A nanobody against a GIY-YIG protein, one mutant at a time

The starting design is a nanobody that sets all three of its binding loops, CDR1 to CDR3, and part of its framework against a GIY-YIG domain-containing protein from Pseudomonadota. Every structure and binding effect described here is predicted by computation, not measured.

Target sequence: MPAKAGIHGVSDQPFAWVYILASQKSGTLYVGVTTRLIERIAEHREGRAAGFTKRYKVDRLVHLEPFGDINDAIAREKGLKKWRRAWKVELIEKGNPDWRDLWYDLNR

Starting nanobody: QVQLQESGGGLVQPGGSLRLSCAASGFTTPPFMMSWVRQAPGEGREWVSSIDTINDRTYYDDSVKGRFTIARDNVKNTLYLLMDSLKSDDTAVYYCTTALVRRRLLKIEYVWGQGTQVTVSS

Predicted structure:
Amino acid sequence: MPAKAGIHGVSDQPFAWVYILASQKSGTLYVGVTTRLIERIAEHREGRAAGFTKRYKVDRLVHLEPFGDINDAIAREKGLKKWRRAWKVELIEKGNPDWRDLWYDLNR
Amino acid sequence: QVQLQESGGGLVQPGGSLRLSCAASGFTTPPFMMSWVRQAPGEGREWVSSIDTINDRTYYDDSVKGRFTIARDNVKNTLYLLMDSLKSDDTAVYYCTTALVRRRLLKIEYVWGQGTQVTVSS
């Protein structure tokens, strides 16, 4: 019988995340997916993520969605990338009307 | 220490309803996300539902959407899962879990309760 995980066990990455970054309120948007949310967002914020977000300084976390299956998260991310900008803006503003940087709202 | 304790499970007939509760204690800062996860005997853990603490936005796995409702009571520091139209496939141990962000350590830490059994059987 395998050893039981602790009663209040810590697991590595039980969820996947779809996220949206913005350069500023109503600014340039980037949609991403990750299983390591905090590390990935920190990479964007510190300019260590290659490509688009570094070039255009798109690093404010404005939207998050959790998924229990990475494949569902990937499908959502691909879908959102095809959305018209106005629809993404509406999605962001439904839960975050002021486009707050959610990085500072995460618990510590 | 952060602790989570589930309750409200039991035996119910198909089509029935249950309300699960998760009492949370020991938080020095509000958790980023609270979730329900279930596990049937011999199977892996299956995510059921989450609620974030930033804007109270709710998320559901497709298998429970429209039947289950997640909710929080910030005064009682309690998470709920209202389960309607229960099916035999919902039989599992239900766990409450939460994400604690350790920004300085660049990681998320997940805390789990002990679970509460839900059995849907005629």

Numbering runs sequentially along each chain, without an antibody scheme. CDR1 lies over target F15 and W17, CDR2 meets the strand from L64 to P66, and CDR3 reaches the helix carrying L37 and I38. Each mutant is made from and compared with the reference, the best design so far.

What does Y59→K/A99→L do? Binder Y59 in CDR2 rests on target E65 and P66 and hydrogen-bonds to the L64 backbone, while A99 in CDR3 has no steady contact.

Result: The mutant is a poorer predicted binder. Its pose is uncertain, so losing the aromatic ring and enlarging position 99 are both possible causes.

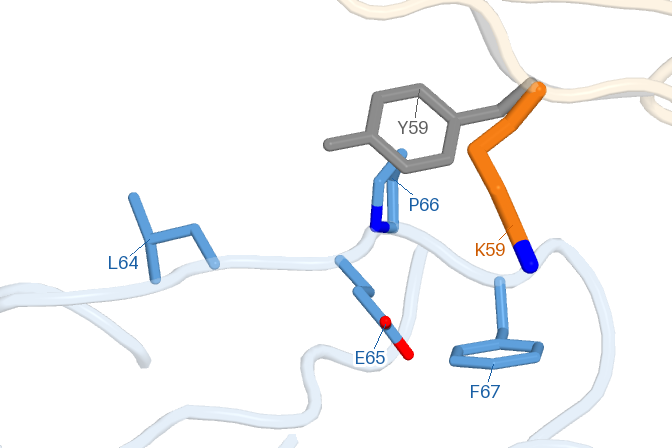
Y59→K overlaid on the reference pose near target L64, E65 and P66, with the old side chain gray, the new one orange and target residues blue. The close-ups each come from a single predicted structure, whose polar contacts are dashed; some don't hold up in repeat predictions, and the text doesn't count them.

What about S35→P? This CDR1 serine sits against target F15.

Result: The modelled interface deteriorates sharply, and no reliable pose emerges. Proline restricts the backbone and lacks an amide hydrogen, which may distort the nanobody here.

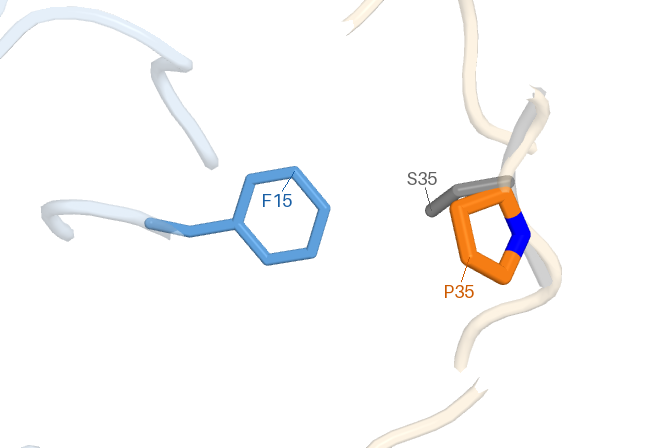
S35→P overlaid on the reference pose beside target F15.

How does CDR3 respond to V101→T/R103→H? Binder V101 touches target I38, L106 and N107. Binder R103 lies against target W103, hydrogen-bonding to its backbone, near the like-charged target R108.

Result: Binding is predicted to weaken greatly. The mutant cannot be placed with confidence, but threonine's hydroxyl may suit this largely nonpolar spot poorly, and histidine lacks arginine's reach.

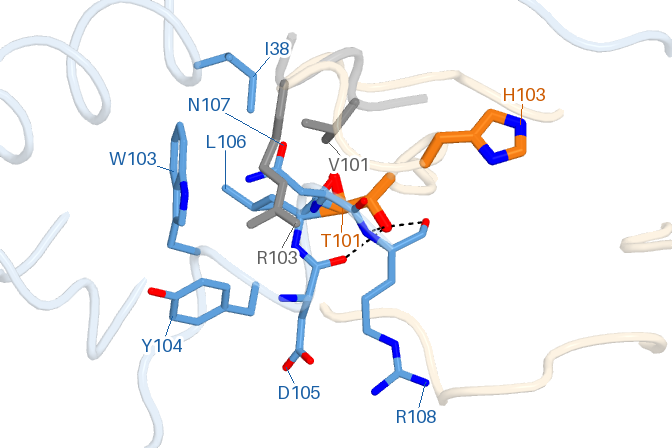
V101→T/R103→H with target I38 and the stretch from W103 to R108.

What follows from R57→L? This CDR2 arginine hydrogen-bonds to target H63.

Result: The mutant is a far better predicted binder and becomes the reference. L57 settles against target G95, and the pose shifts. Binder L106 gains a backbone-to-backbone hydrogen bond with target E39 and contact with A42, and binder M33 reaches target F15, although binder F32 leaves target L64 and binder R103 stops packing against target W103. Removing a long, charged side chain may let the whole nanobody seat better.

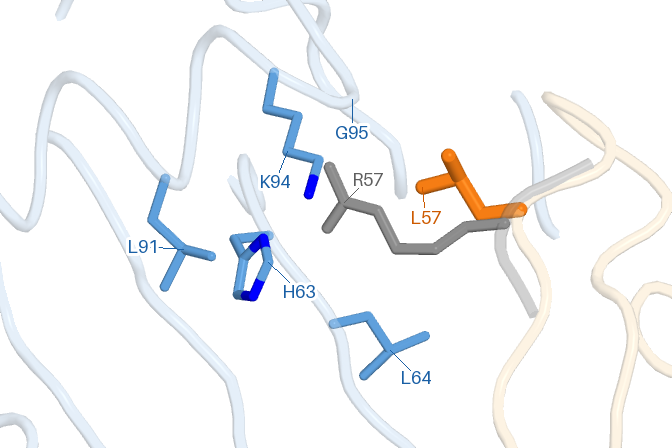
R57→L with target H63, L64, K94 and G95.

How does R103→I/K107→Y fare? In CDR3, R103 now leans on target N107, while K107 grazes target I38 and E39.

Result: This is expected to be a much weaker binder. With no dependable pose, contacts cannot explain why.

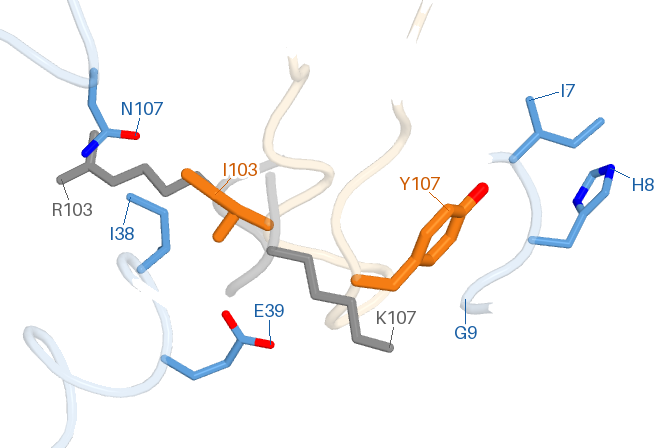
R103→I/K107→Y overlaid on the reference pose near target I38, E39 and N107.

What happens with M33→A? The CDR1 methionine touches target F15, W17 and P66.

Result: The modelled interface deteriorates. Alanine keeps the same neighbors, but the pose moves. Despite some new packing elsewhere, binder Y59 and L106 lose their hydrogen bonds to the target backbone. Methionine's bulk may hold the two proteins at a favorable spacing.

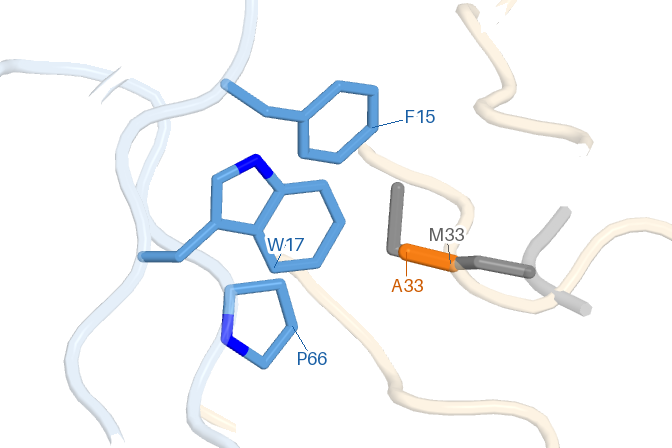
M33→A among target F15, W17 and P66.

What is the effect of L100→S/R102→N? Neither CDR3 residue touches the target consistently.

Result: The pair is predicted to strengthen binding, and both substitutions enter the reference. The new residues also lack steady contacts. Binder R103 gains a hydrogen bond to the target R108 backbone, while binder L106 leaves target A42 and binder Y110 loses a hydrogen bond to target W17. The benefit is probably indirect, perhaps through loop shape.

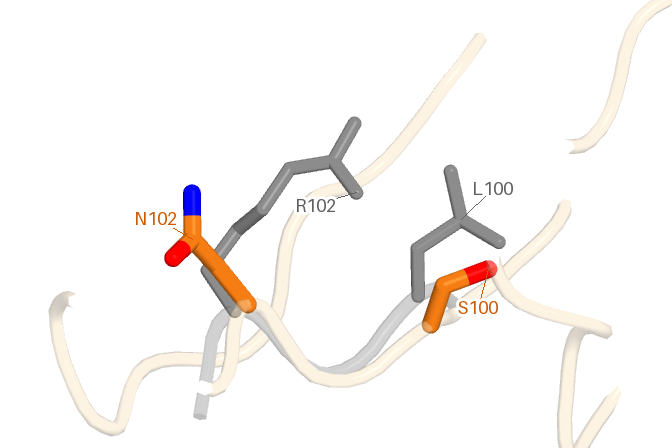
L100→S/R102→N, with no target residue close enough to draw.

What does F32→M change? The CDR1 ring lies against target W17 and L106.

Result: The mutant is a poorer predicted binder. Methionine reaches the same residues, so the difference may lie in fit, with a rigid, flat ring matching this nonpolar surface better than a flexible chain.

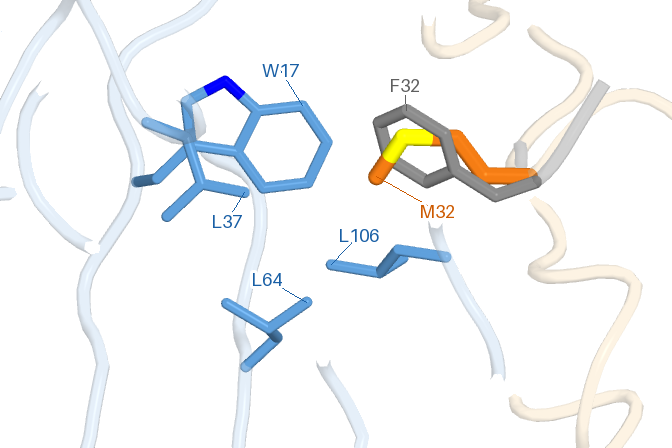
F32→M with target W17, L37, L64 and L106.

And K107→M/Y110→M? In CDR3, K107 brushes target I38 and E39, and Y110 rests on target P14 and F15.

Result: Predicted binding is about the same, and the reference stays. M107 skims target I38 and M110 covers target P14 and F15, while a shifted pose trades contacts elsewhere. Nonpolar packing may be most of what position 110 needs.

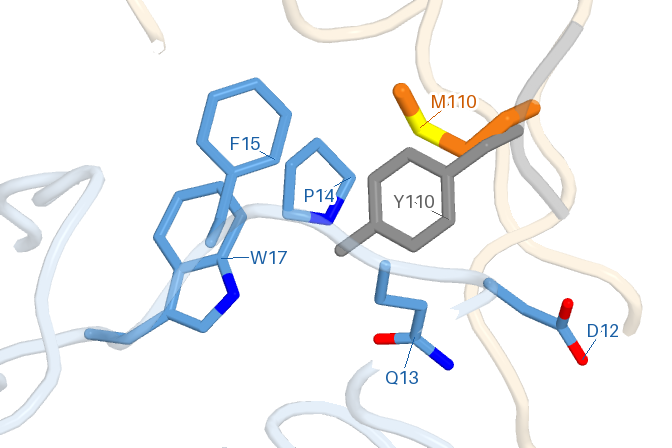
Y110→M from this pair, with target Q13, P14, F15 and W17.

Where does P30→K/L57→A lead? P30 in CDR1 only just reaches target R108, and L57 in CDR2 sits on target G95.

Result: The modelled interface holds roughly level, leaving the reference in place. K30 stays marginal, A57 has no steady contact, and binder R103 loses its hydrogen bond to target R108. This suggests that the earlier gain at position 57 owes more to removing arginine than to leucine's packing.

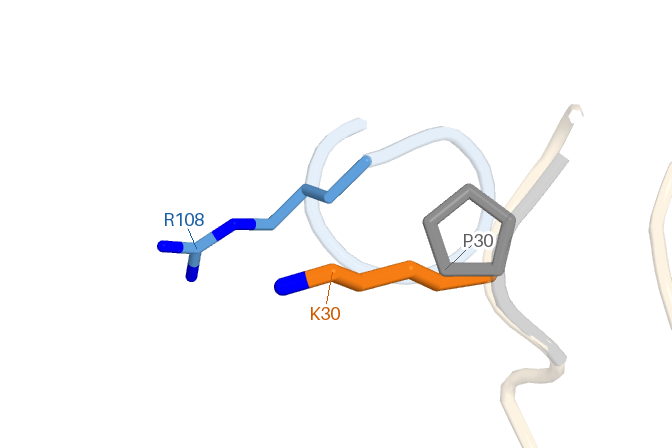
P30→K beside target R108.

How about S35→V/Y59→N? Binder S35 meets target F15, and binder Y59 still lies along target E65 and P66, bonded to the L64 backbone.

Result: A far weaker binder is expected. The pose shifts, with V35 still on target F15 but N59 making no lasting contact. Losing the ring against the strand is a plausible cause, though valine's added bulk may contribute.

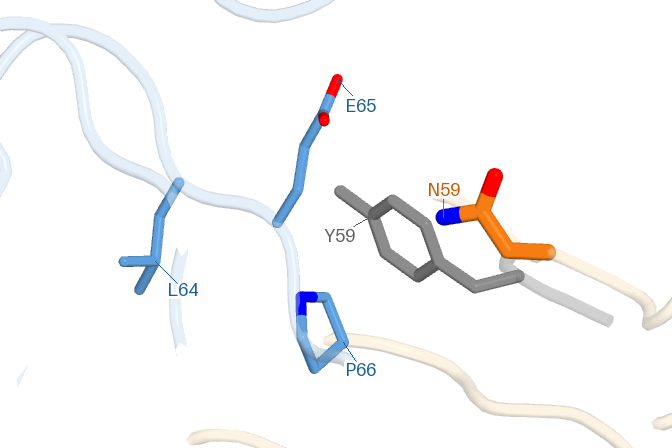
Y59→N with target L64, E65 and P66.

What comes of P30→K/K107→R? Binder P30 lightly touches target R108, as binder K107 does target I38 and E39.

Result: Predicted binding hardly changes, so the reference is kept. K30 grazes target L106 and R107 grazes target I38, with contacts gained and lost elsewhere. Both positions seem peripheral enough to accept a long, charged side chain.

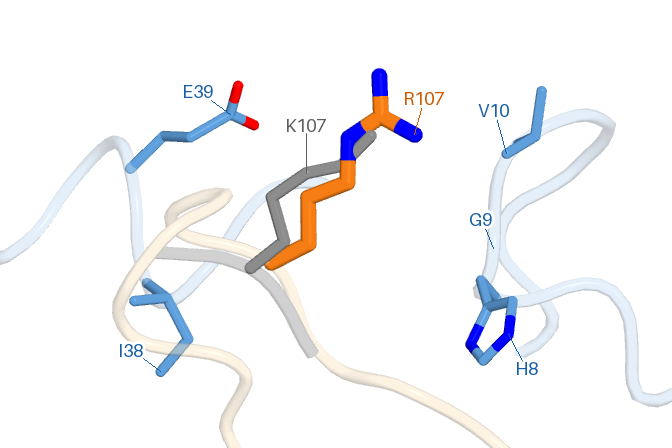
K107→R near target V10, I38 and E39.

What does F32→R do? The binder's phenylalanine contacts target W17 and L106.

Result: The substitution is predicted to weaken binding severely. R32 forms a salt bridge with target D105 but leaves W17 and L106, and in the shifted pose binder I54 loses target D105. The charge pair apparently cannot replace the nonpolar packing.

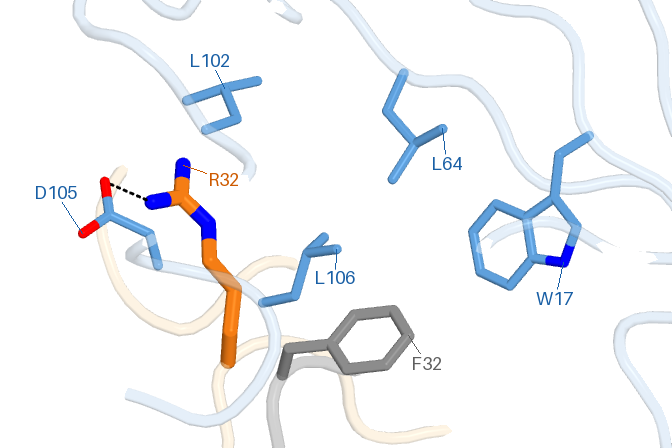
F32→R with target W17, D105 and L106.

How does Y110→M behave alone? The CDR3 tyrosine covers target P14 and F15.

Result: It is a comparable predicted binder and is not carried forward. Methionine keeps both contacts and adds target Q13 as the pose shifts, again suggesting that the ring is replaceable here.

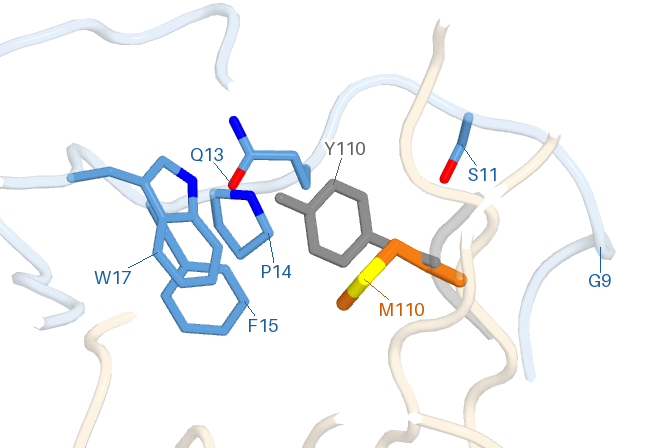
Y110→M with target Q13, P14, F15 and W17.

What about Y59→F/I108→Q? Binder Y59 bonds to the target L64 backbone and touches E65 and P66, while I108 in CDR3 sits against target W17, L37 and I38.

Result: The modelled interface improves, making this mutant the reference. F59 gives up the hydrogen bond but keeps the packing. Q108 hydrogen-bonds to the backbone of target T35, L37 and I38, and binder F32 extends onto target L37 and L64. Glutamine's amide plausibly satisfies exposed backbone groups at the start of the helix, though neither substitution is tested alone.

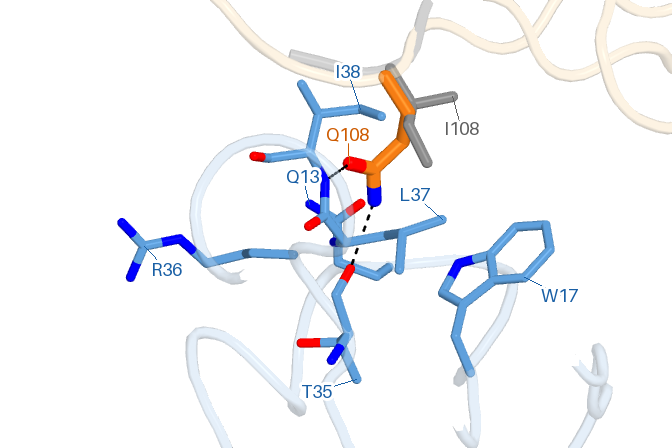
I108→Q with target W17, T35, R36, L37 and I38.

What happens with I54→S? This CDR2 isoleucine rests against target D105 and L106.

Result: The mutant is expected to be a weaker binder. Serine only skims target R100 and D105, and binder Q108 loses its bond to target T35. The small, polar side chain probably leaves isoleucine's space unfilled.

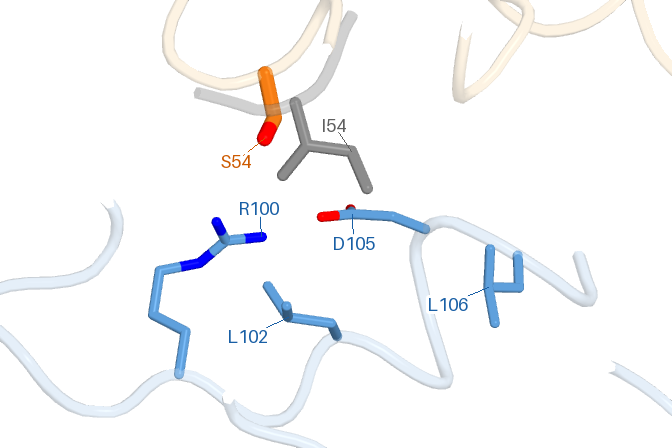
I54→S with target R100, L102, D105 and L106.

The best design overall carries R57→L/Y59→F/L100→S/R102→N/I108→Q. It is a far better predicted binder than the start, and its interface is modelled with confidence.

Final nanobody: QVQLQESGGGLVQPGGSLRLSCAASGFTTPPFMMSWVRQAPGEGREWVSSIDTINDLTFYDDSVKGRFTIARDNVKNTLYLLMDSLKSDDTAVYYCTTASVNRRLLKQEYVWGQGTQVTVSS

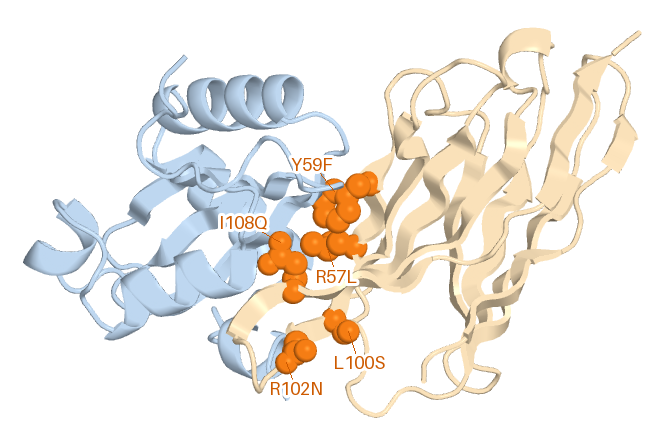
The final complex, with the target pale blue, the binder pale orange and side chains that differ from the start as orange spheres.

The predictions favor a nonpolar center over target F15, W17, P66 and L106. On the binder, that means an aromatic ring at 32 and substantial hydrophobic side chains at 33 and 54. Paired substitutions also point, less directly, to a ring at 59, with no need for a hydroxyl, and to glutamine at 108 facing the target backbone around L37.

Away from that center, the models prefer an uncharged residue such as leucine at binder position 57 and the small, polar pair S100 and N102. Positions 30, 107 and 110 allow some variation. Binder S35, V101 and R103 are safest retained, since every mutant altering them is a far poorer predicted binder, although most carry a second substitution. The clearest things to avoid are arginine at 32 or 57, proline at 35, and trimming the side chains at 33 and 54.